Target, a DUF4258 domain-containing protein from Negativicutes (possibly one domain of it): MYWTEHVGKRLIKRSISPDEVIQVLLHGQIIEHYEDDYPFPSCLSFSMIGTRPLHVVCSIGNGQLFIITAYEPDPTEWDTTFTKRRKEGGLS

Starting design, an antibody Fv with heavy chain H: and light chain L:, each numbered sequentially: VH: EVQLVESGGGLVQPKGSLKLSCAASGFTFSSSMMNWVRQAPGKGLEWVARILKKPNDYVTYYADSVKDRFTISRDDSQSMLYLQMNNLKTEDTAMYYCVRISDQYWGQGTSVTVSS VL: DIQMTQSPASLSASVGETVTITCRASGNIHKNLAWFQQKQGKSPQLLVYNADNLADGVPSRFSGSGSGTQYSLKINSLQPEDFGSYYCQHNDVSSATFGGGTKLEIK

This is the structural model for those sequences.
Amino acid sequence: MYWTEHVGKRLIKRSISPDEVIQVLLHGQIIEHYEDDYPFPSCLSFSMIGTRPLHVVCSIGNGQLFIITAYEPDPTEWDTTFTKRRKEGGLS
Amino acid sequence: EVQLVESGGGLVQPKGSLKLSCAASGFTFSSSMMNWVRQAPGKGLEWVARILKKPNDYVTYYADSVKDRFTISRDDSQSMLYLQMNNLKTEDTAMYYCVRISDQYWGQGTSVTVSS
Amino acid sequence: DIQMTQSPASLSASVGETVTITCRASGNIHKNLAWFQQKQGKSPQLLVYNADNLADGVPSRFSGSGSGTQYSLKINSLQPEDFGSYYCQHNDVSSATFGGGTKLEIK
Repeated sequence: MYWTEHVGKRLIKRSISPDEVIQVLLHGQIIEHYEDDYPFPSCLSFSMIGTRPLHVVCSIGNGQLFIITAYEPDPTEWDTTFTKRRKEGGLS
Repeated sequence: EVQLVESGGGLVQPKGSLKLSCAASGFTFSSSMMNWVRQAPGKGLEWVARILKKPNDYVTYYADSVKDRFTISRDDSQSMLYLQMNNLKTEDTAMYYCVRISDQYWGQGTSVTVSS
Repeated sequence: DIQMTQSPASLSASVGETVTITCRASGNIHKNLAWFQQKQGKSPQLLVYNADNLADGVPSRFSGSGSGTQYSLKINSLQPEDFGSYYCQHNDVSSATFGGGTKLEIK
């Protein structure tokens, strides 16, 4: 599992730990696929960590799992399950 | 037809700033990951920066040679890609290309010259 | 980051000859390698993607091959329009790297 210094700083600012990212990847569910992402397909995974919903975007390429980003889903953009985008506030 | 049209190049003094633009048309810009690539006169190609799309949290990546001086950004509502270049150096002199990465579609470029 | 070493830096050849240009990666890039042609004063154009897939509209005299760290572009039966510069490119999620380029000149 790998991410850049830039992504690492972003995760710290969002108070998201490596352990939380690992839990989402191990125990979460894939809720969106981005098959056209370049150079490798990526996906969005979701899990609750305690009471905290987390989204992790990752891709697999060159035999490595690459973490693109992680965030707490915005309830104005995501439904109450945190798995479906709201029509006006979400993007596909 | 897909079009990528770069603009905003010109002559600028060292330590100056310049903002490049790329107007995109003929495709769904918001669904595309975008790059800037440059080529110094008589030299090879050098990747400069990448910006991902909204589902990827608009994550940006930079070549070490431009990190902390250049900022890539996008405006999906206007189908525009930007490159803000600060603290310019003579080695930044190049043709700058806007590139859609998924199919390697390149614009025609805009020329930047950094000279006293 | 992956480093790309492209060779030769320049190459002289006659029309009708077959030439080969190589790129070596500093680590396994799993065929995530493209080849570009650039003619004087023009933007680069894609020839080959994923190491060995010919881009649409590219003549069949061009071919790519390789795996792991070693990759080649072969041009059979050179035509006058093939002179120019050639670049390999590797893309990762967070970066892209070009080879140093090969200038192909008429002998």

No binding was measured here; the structures and the effects described are all computed by a model.

## Candidate 1: L:V93L

True or false: with L:V93L, the binder is predicted to bind the target less well than the parent sequence, which at this point is the starting design. L:Val93 sits in CDR-L3, where its small greasy side chain rests against target Phe66 and Ile68.

True; the modelled binding is plainly weaker, and the parent sequence stays as it was. The model does not settle on a trustworthy placement for L:Leu93, so its new contacts are unknown. Leucine is just as greasy as valine but slightly larger, so the likely problem is size rather than polarity.

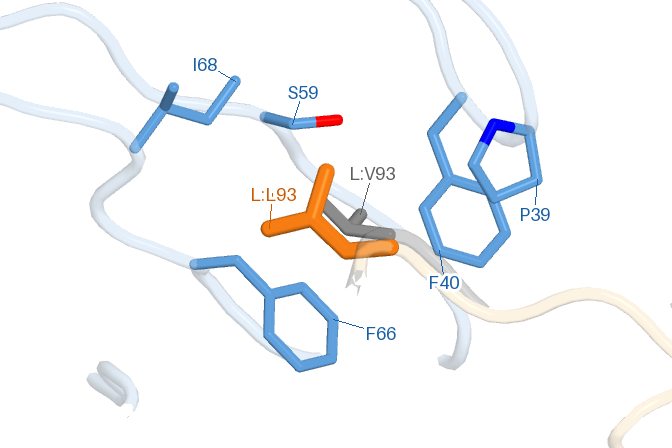
Close-up of L:V93L, with the old side chain in gray, the new one in orange and target Pro39, Phe40, Ser59, Phe66 and Ile68 in blue. These views use one predicted model apiece and draw its polar contacts as dashes; a bond that most other predictions lack is treated as absent in the text.

## Candidate 2: H:D57P

Does H:D57P undermine what the parent sequence already does well against the target? H:Asp57, in CDR-H2, forms salt bridges with target Arg10 and Arg14. It also hydrogen-bonds to target Thr69 and lies against it.

Yes, it is predicted to undermine it, and by a wide margin. The mutation is dropped. No reliable pose emerges for H:Pro57, but one loss is certain from the chemistry: proline carries no charge, so it cannot form a salt bridge with either arginine. That probably accounts for much of the drop.

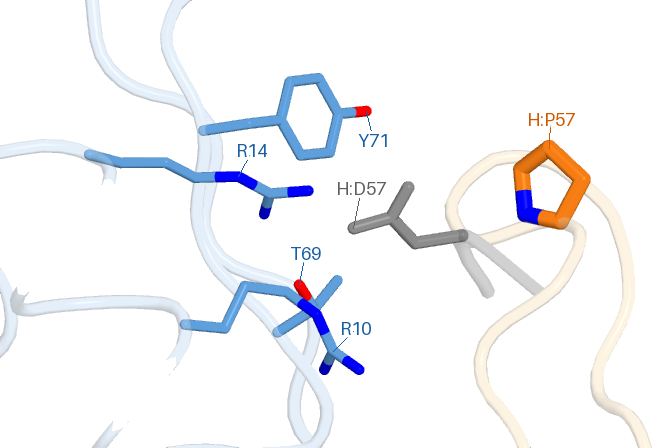
Close-up of H:D57P with target Arg10, Arg14, Thr69 and Tyr71.

## Candidate 3: L:N91W

With L:N91W, is binding to the target tightened or loosened? L:Asn91 is a CDR-L3 residue, and its modest polar side chain touches the ring of target Tyr38.

Loosened, according to the prediction, and plainly so; the parent sequence is unchanged. Where L:Trp91 would sit is not resolved with any confidence. Tryptophan could in principle stack with a tyrosine, but it is far larger than asparagine, and there may be too little room for it here.

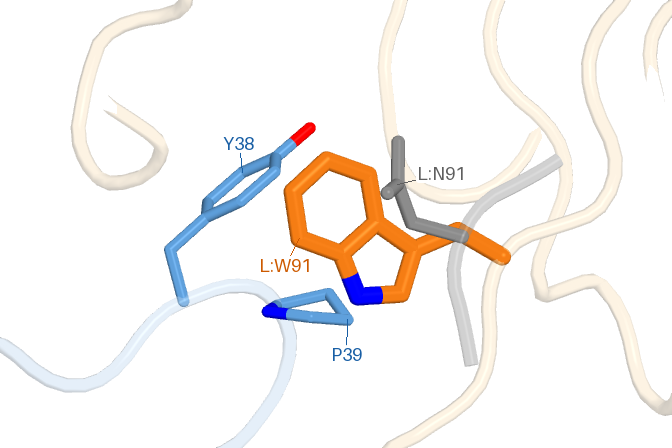
Close-up of L:N91W with target Tyr38 and Pro39.

## Candidate 4: H:K53F

True or false: with H:K53F, the binder is expected to hold the target just as well as the parent sequence. H:Lys53, in CDR-H2, is positively charged and makes a salt bridge with the negatively charged target Asp37.

False; it is predicted to bind less well, by a plain margin, and lysine stays. The model gives no dependable position for H:Phe53. Phenylalanine is uncharged, so the salt bridge to target Asp37 cannot survive, and that is the likeliest reason for the decline.

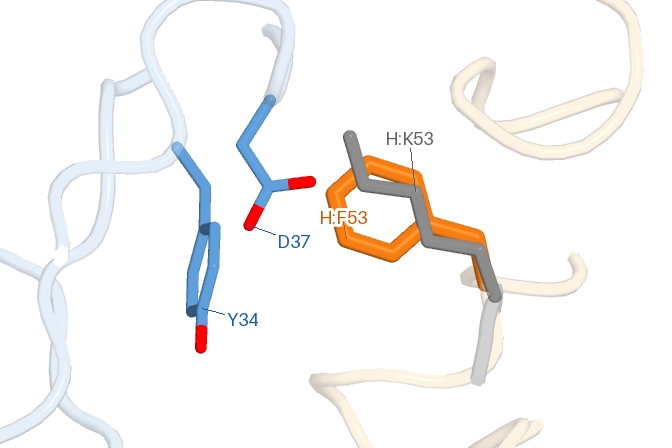
Close-up of H:K53F with target Tyr34 and Asp37.

## Candidate 5: H:L52Y/H:V59F/L:D92E

Does the combination H:L52Y/H:V59F/L:D92E undermine what the parent sequence already does well? All three residues it replaces are minor players. H:Leu52, in CDR-H2, grazes target Ile68. H:Val59, in the same loop, lightly meets target Val7, Arg10, Ile68 and Thr69. L:Asp92, in CDR-L3, skims target Pro39 and Phe40.

Yes, and the predicted loss is large, so none of the three is kept. The model cannot place the new side chains reliably. Two of them are bulky aromatics replacing smaller residues, and crowding is a reasonable suspicion. The mutations were made together, though, so the loss cannot be assigned to any one of them.

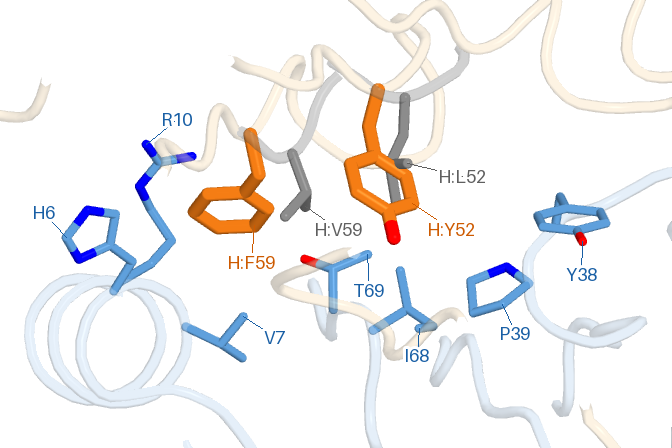
Close-up of H:V59F and H:L52Y with target His6, Val7, Arg10, Tyr38, Pro39, Ile68 and Thr69.

## Candidate 6: H:K54L

With H:K54L, is binding to the target tightened or loosened? H:Lys54, in CDR-H2, has only a glancing contact with target Glu77.

Loosened, and the computed drop is large; lysine remains in the parent sequence. H:Leu54 has no pose worth trusting. The mutation removes a positive charge near an acidic target residue, which would be unfavorable, but so slight a contact does not really explain so large a loss. The cause stays open.

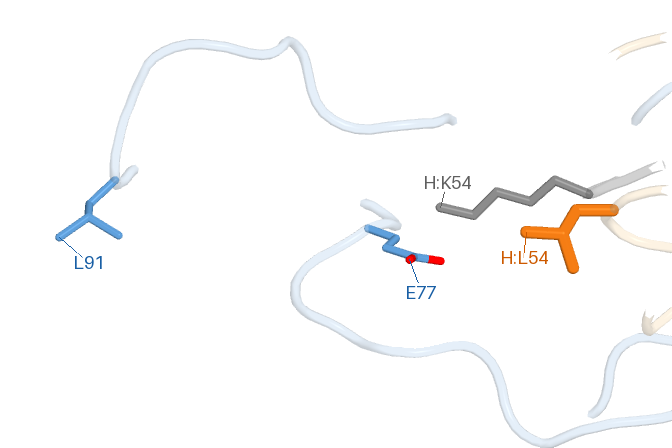
Close-up of H:K54L with target Glu77 and Leu91.

## Candidate 7: H:I101Y/H:S102H/L:N28S

True or false: with H:I101Y/H:S102H/L:N28S, the binder is predicted to lose ground to the parent sequence. H:Ile101 and H:Ser102 are neighbors in CDR-H3, and both rest against target Tyr38. L:Asn28, in CDR-L1, has no lasting contact with the target.

True; the predicted binding is much weaker, and all three mutations are discarded. The new residues cannot be located with confidence. Tyrosine and histidine are both larger than the serine beside them used to be, and two rings side by side may be too much for the space around target Tyr38. That is only a suspicion, since the three changes are not tested apart.

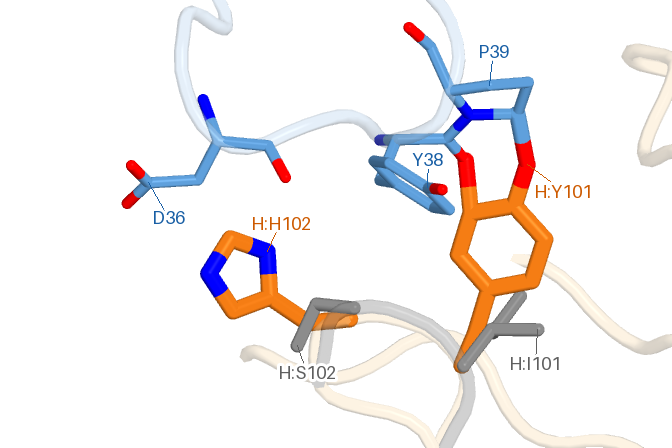
Close-up of H:I101Y and H:S102H with target Asp36, Tyr38 and Pro39.

## Candidate 8: L:N91L

Does L:N91L undermine what the parent sequence already does well against the target? This is the CDR-L3 position from candidate 3, where L:Asn91 lies against target Tyr38.

No, it is predicted to keep pace, neither ahead nor behind. With no gain to show, it is not carried forward. L:Leu91 maintains the contact with target Tyr38, while nearby L:Val93 loses its contact with target Ile68. Leucine is close to asparagine in size, which may be why it is tolerated where tryptophan is not.

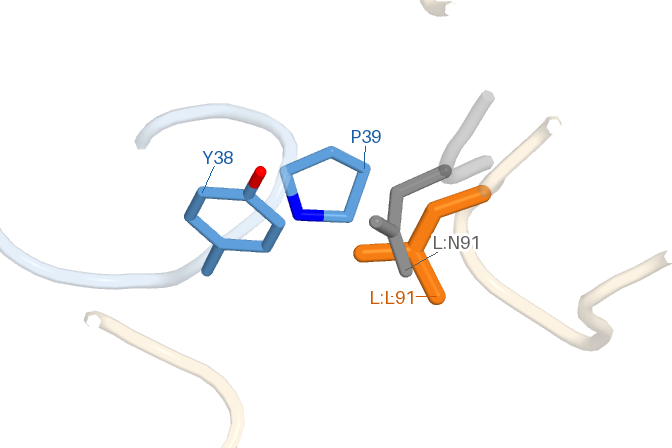
Close-up of L:N91L with target Tyr38 and Pro39.

## Candidate 9: H:K54R/H:N56Y/L:V93Y

With H:K54R/H:N56Y/L:V93Y, is binding to the target tightened or loosened? In the parent sequence, H:Lys54 brushes target Glu77, H:Asn56 hydrogen-bonds to target Asp37 from CDR-H2, and L:Val93 nestles against target Phe66 and Ile68.

Loosened, by a plain margin in the prediction, so the parent sequence stands. None of the three new side chains has a dependable pose. Arginine keeps lysine's positive charge, so the two tyrosines, both much larger than what they replace, look the more probable culprits. The combination cannot say which one matters.

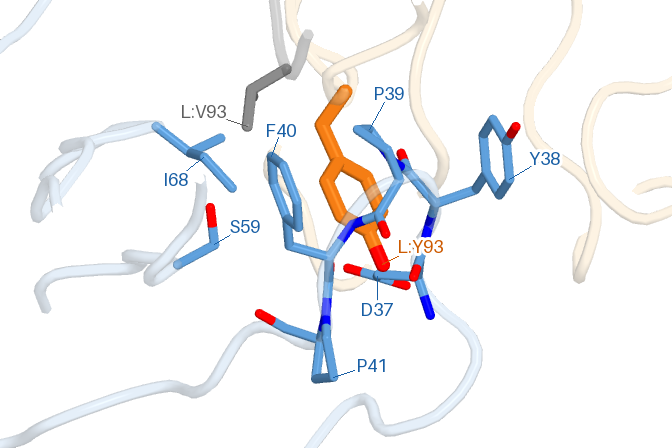
Close-up of L:V93Y, the variant laid onto the earlier design's pose, with target Asp37, Tyr38, Pro39, Phe40, Pro41, Ser59 and Ile68.

## Candidate 10: H:N56D/L:N32Q/L:V93A

True or false: with H:N56D/L:N32Q/L:V93A, the binder is expected to match the parent sequence. H:Asn56 hydrogen-bonds to target Asp37, L:Asn32 in CDR-L1 lies against target Phe40, and L:Val93 touches target Phe66 and Ile68.

False; it is predicted to bind far less well, and nothing is carried forward. The model offers no firm placement for the replacements. One plausible cause is charge: H:Asp56 would bring a negative side chain toward the negative target Asp37. Alanine at L:93 also offers less greasy surface than valine. The shares of blame remain unknown.

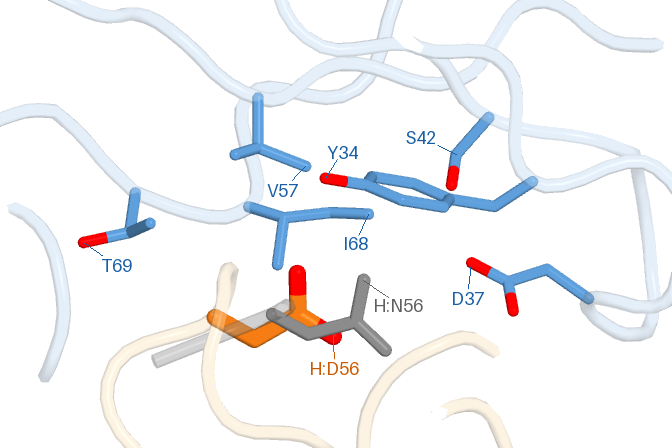
Close-up of H:N56D with target Tyr34, Asp37, Ser42, Val57, Ile68 and Thr69.

## Candidate 11: L:N32H

Does L:N32H undermine what the parent sequence already does well against the target? L:Asn32, in CDR-L1, sits against the aromatic ring of target Phe40.

No, it keeps pace; the model sees no real difference, and asparagine stays. L:His32 meets the same target Phe40. Histidine's ring suits an aromatic neighbor, but by this prediction it offers nothing that asparagine does not.

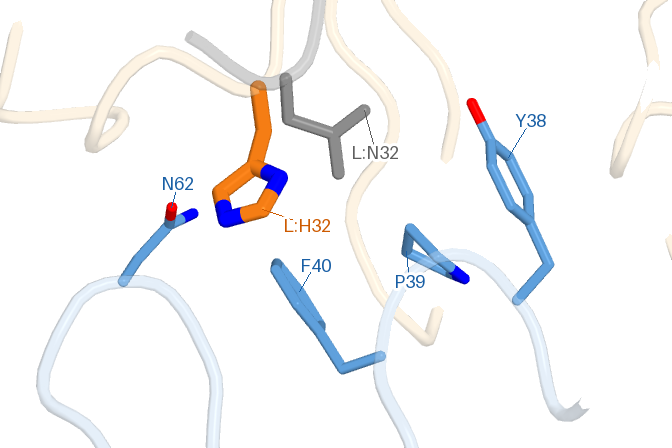
Close-up of L:N32H with target Tyr38, Pro39, Phe40 and Asn62.

## Candidate 12: H:D57Y

With H:D57Y, is binding to the target tightened or loosened? H:Asp57 still has its salt bridges to target Arg10 and Arg14, along with its hydrogen bond and close contact to target Thr69.

Loosened, and heavily, in the prediction; aspartate is retained. H:Tyr57 has no trustworthy pose. Like proline in candidate 2, tyrosine brings no negative charge for the two arginines, and the predicted penalty is again large.

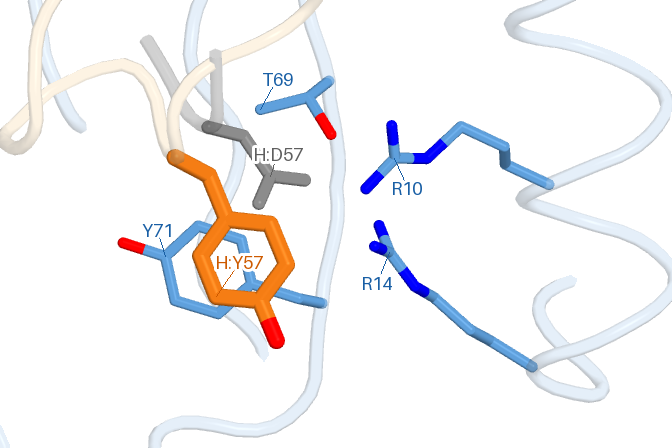
Close-up of H:D57Y with target Arg10, Arg14, Thr69 and Tyr71.

## Candidate 13: H:D57E/H:I101F/L:N32I

True or false: with H:D57E/H:I101F/L:N32I, the binder is predicted to bind less well than the parent sequence. The residues replaced are H:Asp57, with its two arginine salt bridges and its target Thr69 contacts; H:Ile101, against target Tyr38; and L:Asn32, against target Phe40.

False; it is predicted to bind about as well, though no better, so the parent sequence is unchanged. H:Glu57 keeps the salt bridge to target Arg14 and the hydrogen bond to target Thr69, and it reaches target Tyr71, but the link to target Arg10 is gone. H:Phe101 still meets target Tyr38, L:Ile32 touches target Pro39 and Phe40, and H:Lys54 gains a salt bridge with target Glu88. Glutamate keeps the negative charge, which probably helps to avoid the losses seen with proline and tyrosine.

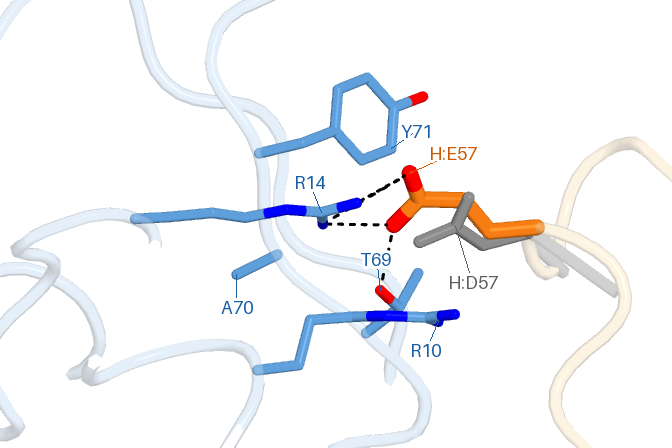
Close-up of H:D57E with target Arg10, Arg14, Thr69, Ala70 and Tyr71.

## Candidate 14: H:N56H

Does H:N56H undermine what the parent sequence already does well against the target? H:Asn56, in the middle of CDR-H2, contributes one hydrogen bond to target Asp37.

No, it builds on it: predicted binding is plainly better, and H:N56H joins the parent sequence. H:His56 keeps a hydrogen bond to target Asp37 and adds one to target Ser42, while also resting against target Tyr34, Asp37, Val57 and Ile68. Histidine is both polar and aromatic, which likely suits a spot that mixes polar and greasy neighbors.

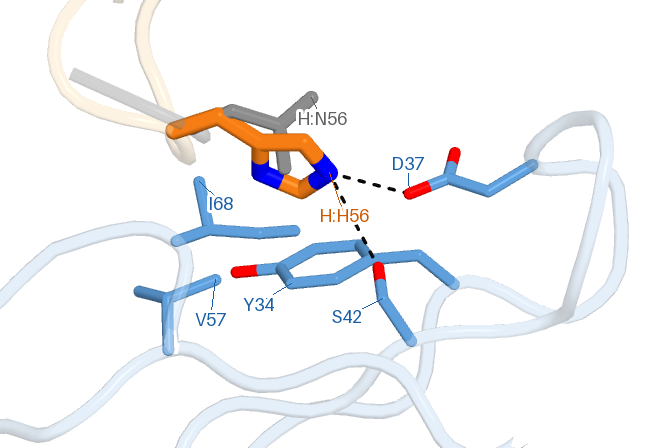
Close-up of H:N56H with target Tyr34, Asp37, Ser42, Val57 and Ile68.

## Candidate 15: L:V93L

With L:V93L, now tried beside H:His56, is binding to the target tightened or loosened? In the updated parent sequence, L:Val93 touches target Phe40 as well as Phe66 and Ile68.

Loosened, by the look of the prediction, and plainly; valine stays. This time the pose is clear. L:Leu93 keeps target Phe66 and Ile68 but loses target Phe40, and H:Met33 in CDR-H1 loses its contact with target Tyr38. The slightly larger side chain seems to fit less well here too.

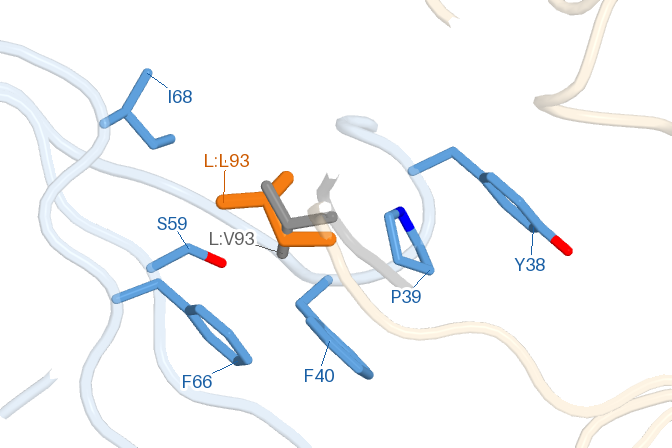
Close-up of L:V93L with target Tyr38, Pro39, Phe40, Ser59, Phe66 and Ile68.

## Candidate 16: H:D57E

True or false: with H:D57E alone, the binder is predicted to be no better than the parent sequence. H:Asp57 makes salt bridges with target Arg10 and Arg14, hydrogen-bonds to target Thr69 and lies against it, and its backbone hydrogen-bonds to target Arg10.

False; it is predicted to bind plainly better, and H:D57E is carried forward alongside H:N56H. H:Glu57 keeps both salt bridges and the target Thr69 contacts, and adds target Tyr71, though the backbone hydrogen bond is no longer seen. Elsewhere, H:Leu52 now meets target Ile68 and H:Tyr61 meets target Phe66. Glutamate has the same charge on a longer side chain, which probably lets it hold the arginines and touch more besides.

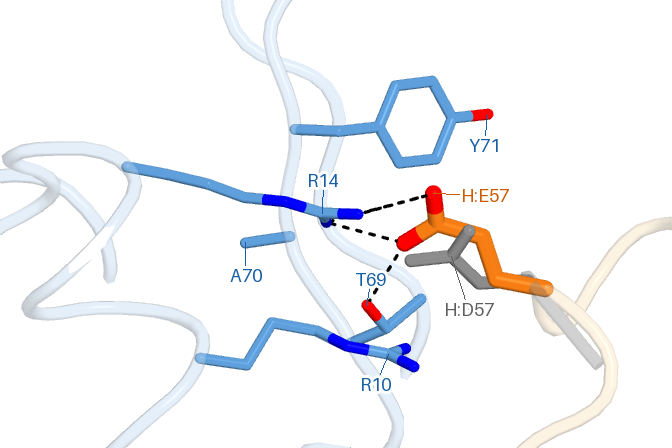
Close-up of H:D57E with target Arg10, Arg14, Thr69, Ala70 and Tyr71.

## Candidate 17: H:P55S/H:I101L/H:S102K

Does H:P55S/H:I101L/H:S102K undermine what the parent sequence already does well against the target? H:Pro55, in CDR-H2, rests against target Tyr34. In CDR-H3, H:Ile101 lies against target Tyr38, and H:Ser102 only grazes target Asp36 and Tyr38.

No, it is predicted to build on it, with a plain gain, and all three mutations are kept. H:Ser55 and H:Leu101 hold the contacts of the residues they replace. H:Lys102 makes fuller contact with target Asp36 and Tyr38. A positive side chain beside a negative aspartate is a sensible source of the gain, but the three mutations are not separated, so the credit stays shared.

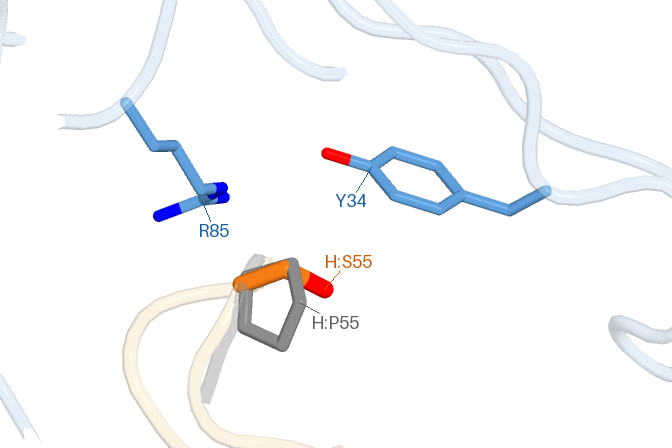
Close-up of H:P55S with target Tyr34 and Arg85.

## The resulting sequence

The best design overall is the last parent sequence, carrying H:P55S, H:N56H, H:D57E, H:I101L and H:S102K. Its predicted binding is far better than that of the starting design, and its modelled interface is confident.

Final design, H: then L: VH: EVQLVESGGGLVQPKGSLKLSCAASGFTFSSSMMNWVRQAPGKGLEWVARILKKSHEYVTYYADSVKDRFTISRDDSQSMLYLQMNNLKTEDTAMYYCVRLKDQYWGQGTSVTVSS VL: DIQMTQSPASLSASVGETVTITCRASGNIHKNLAWFQQKQGKSPQLLVYNADNLADGVPSRFSGSGSGTQYSLKINSLQPEDFGSYYCQHNDVSSATFGGGTKLEIK

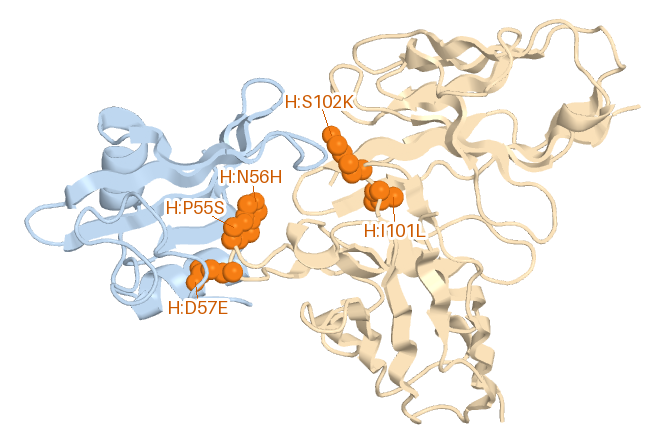
The whole final complex, with the target in pale blue, the binder in pale orange and the side chains that differ from the start as orange spheres.

## What this target favors

The predictions favor a binder whose CDR-H2 does most of the polar work. Position H:57 needs a negative side chain for target Arg10 and Arg14. Glutamate does better than aspartate when tested alone, while uncharged proline and tyrosine are heavily penalized. Position H:53 favors a positive lysine for target Asp37, and phenylalanine should be avoided. Between them, H:56 favors histidine, which can hydrogen-bond and also rest against greasy neighbors. Tyrosine and aspartate there appear only in losing combinations, so the case against them is weaker. Lysine is best left at H:54, although its contacts do not show why.

Around target Tyr38, CDR-H3 does well with leucine at H:101 and lysine at H:102, a pairing tested only together with H:P55S. Tyrosine and histidine at those two positions came with a large loss, again in combination.

The light chain needs a snug, greasy fit. Valine at L:93 suits target Phe40, Phe66 and Ile68, and even leucine costs binding in both contexts tried. L:91 accepts asparagine or leucine but not bulky tryptophan. L:32 is more forgiving, with asparagine and histidine predicted to be equivalent against target Phe40.

In short, the predictions favor matching the target's charges in CDR-H2 and keeping side chains compact in CDR-L3.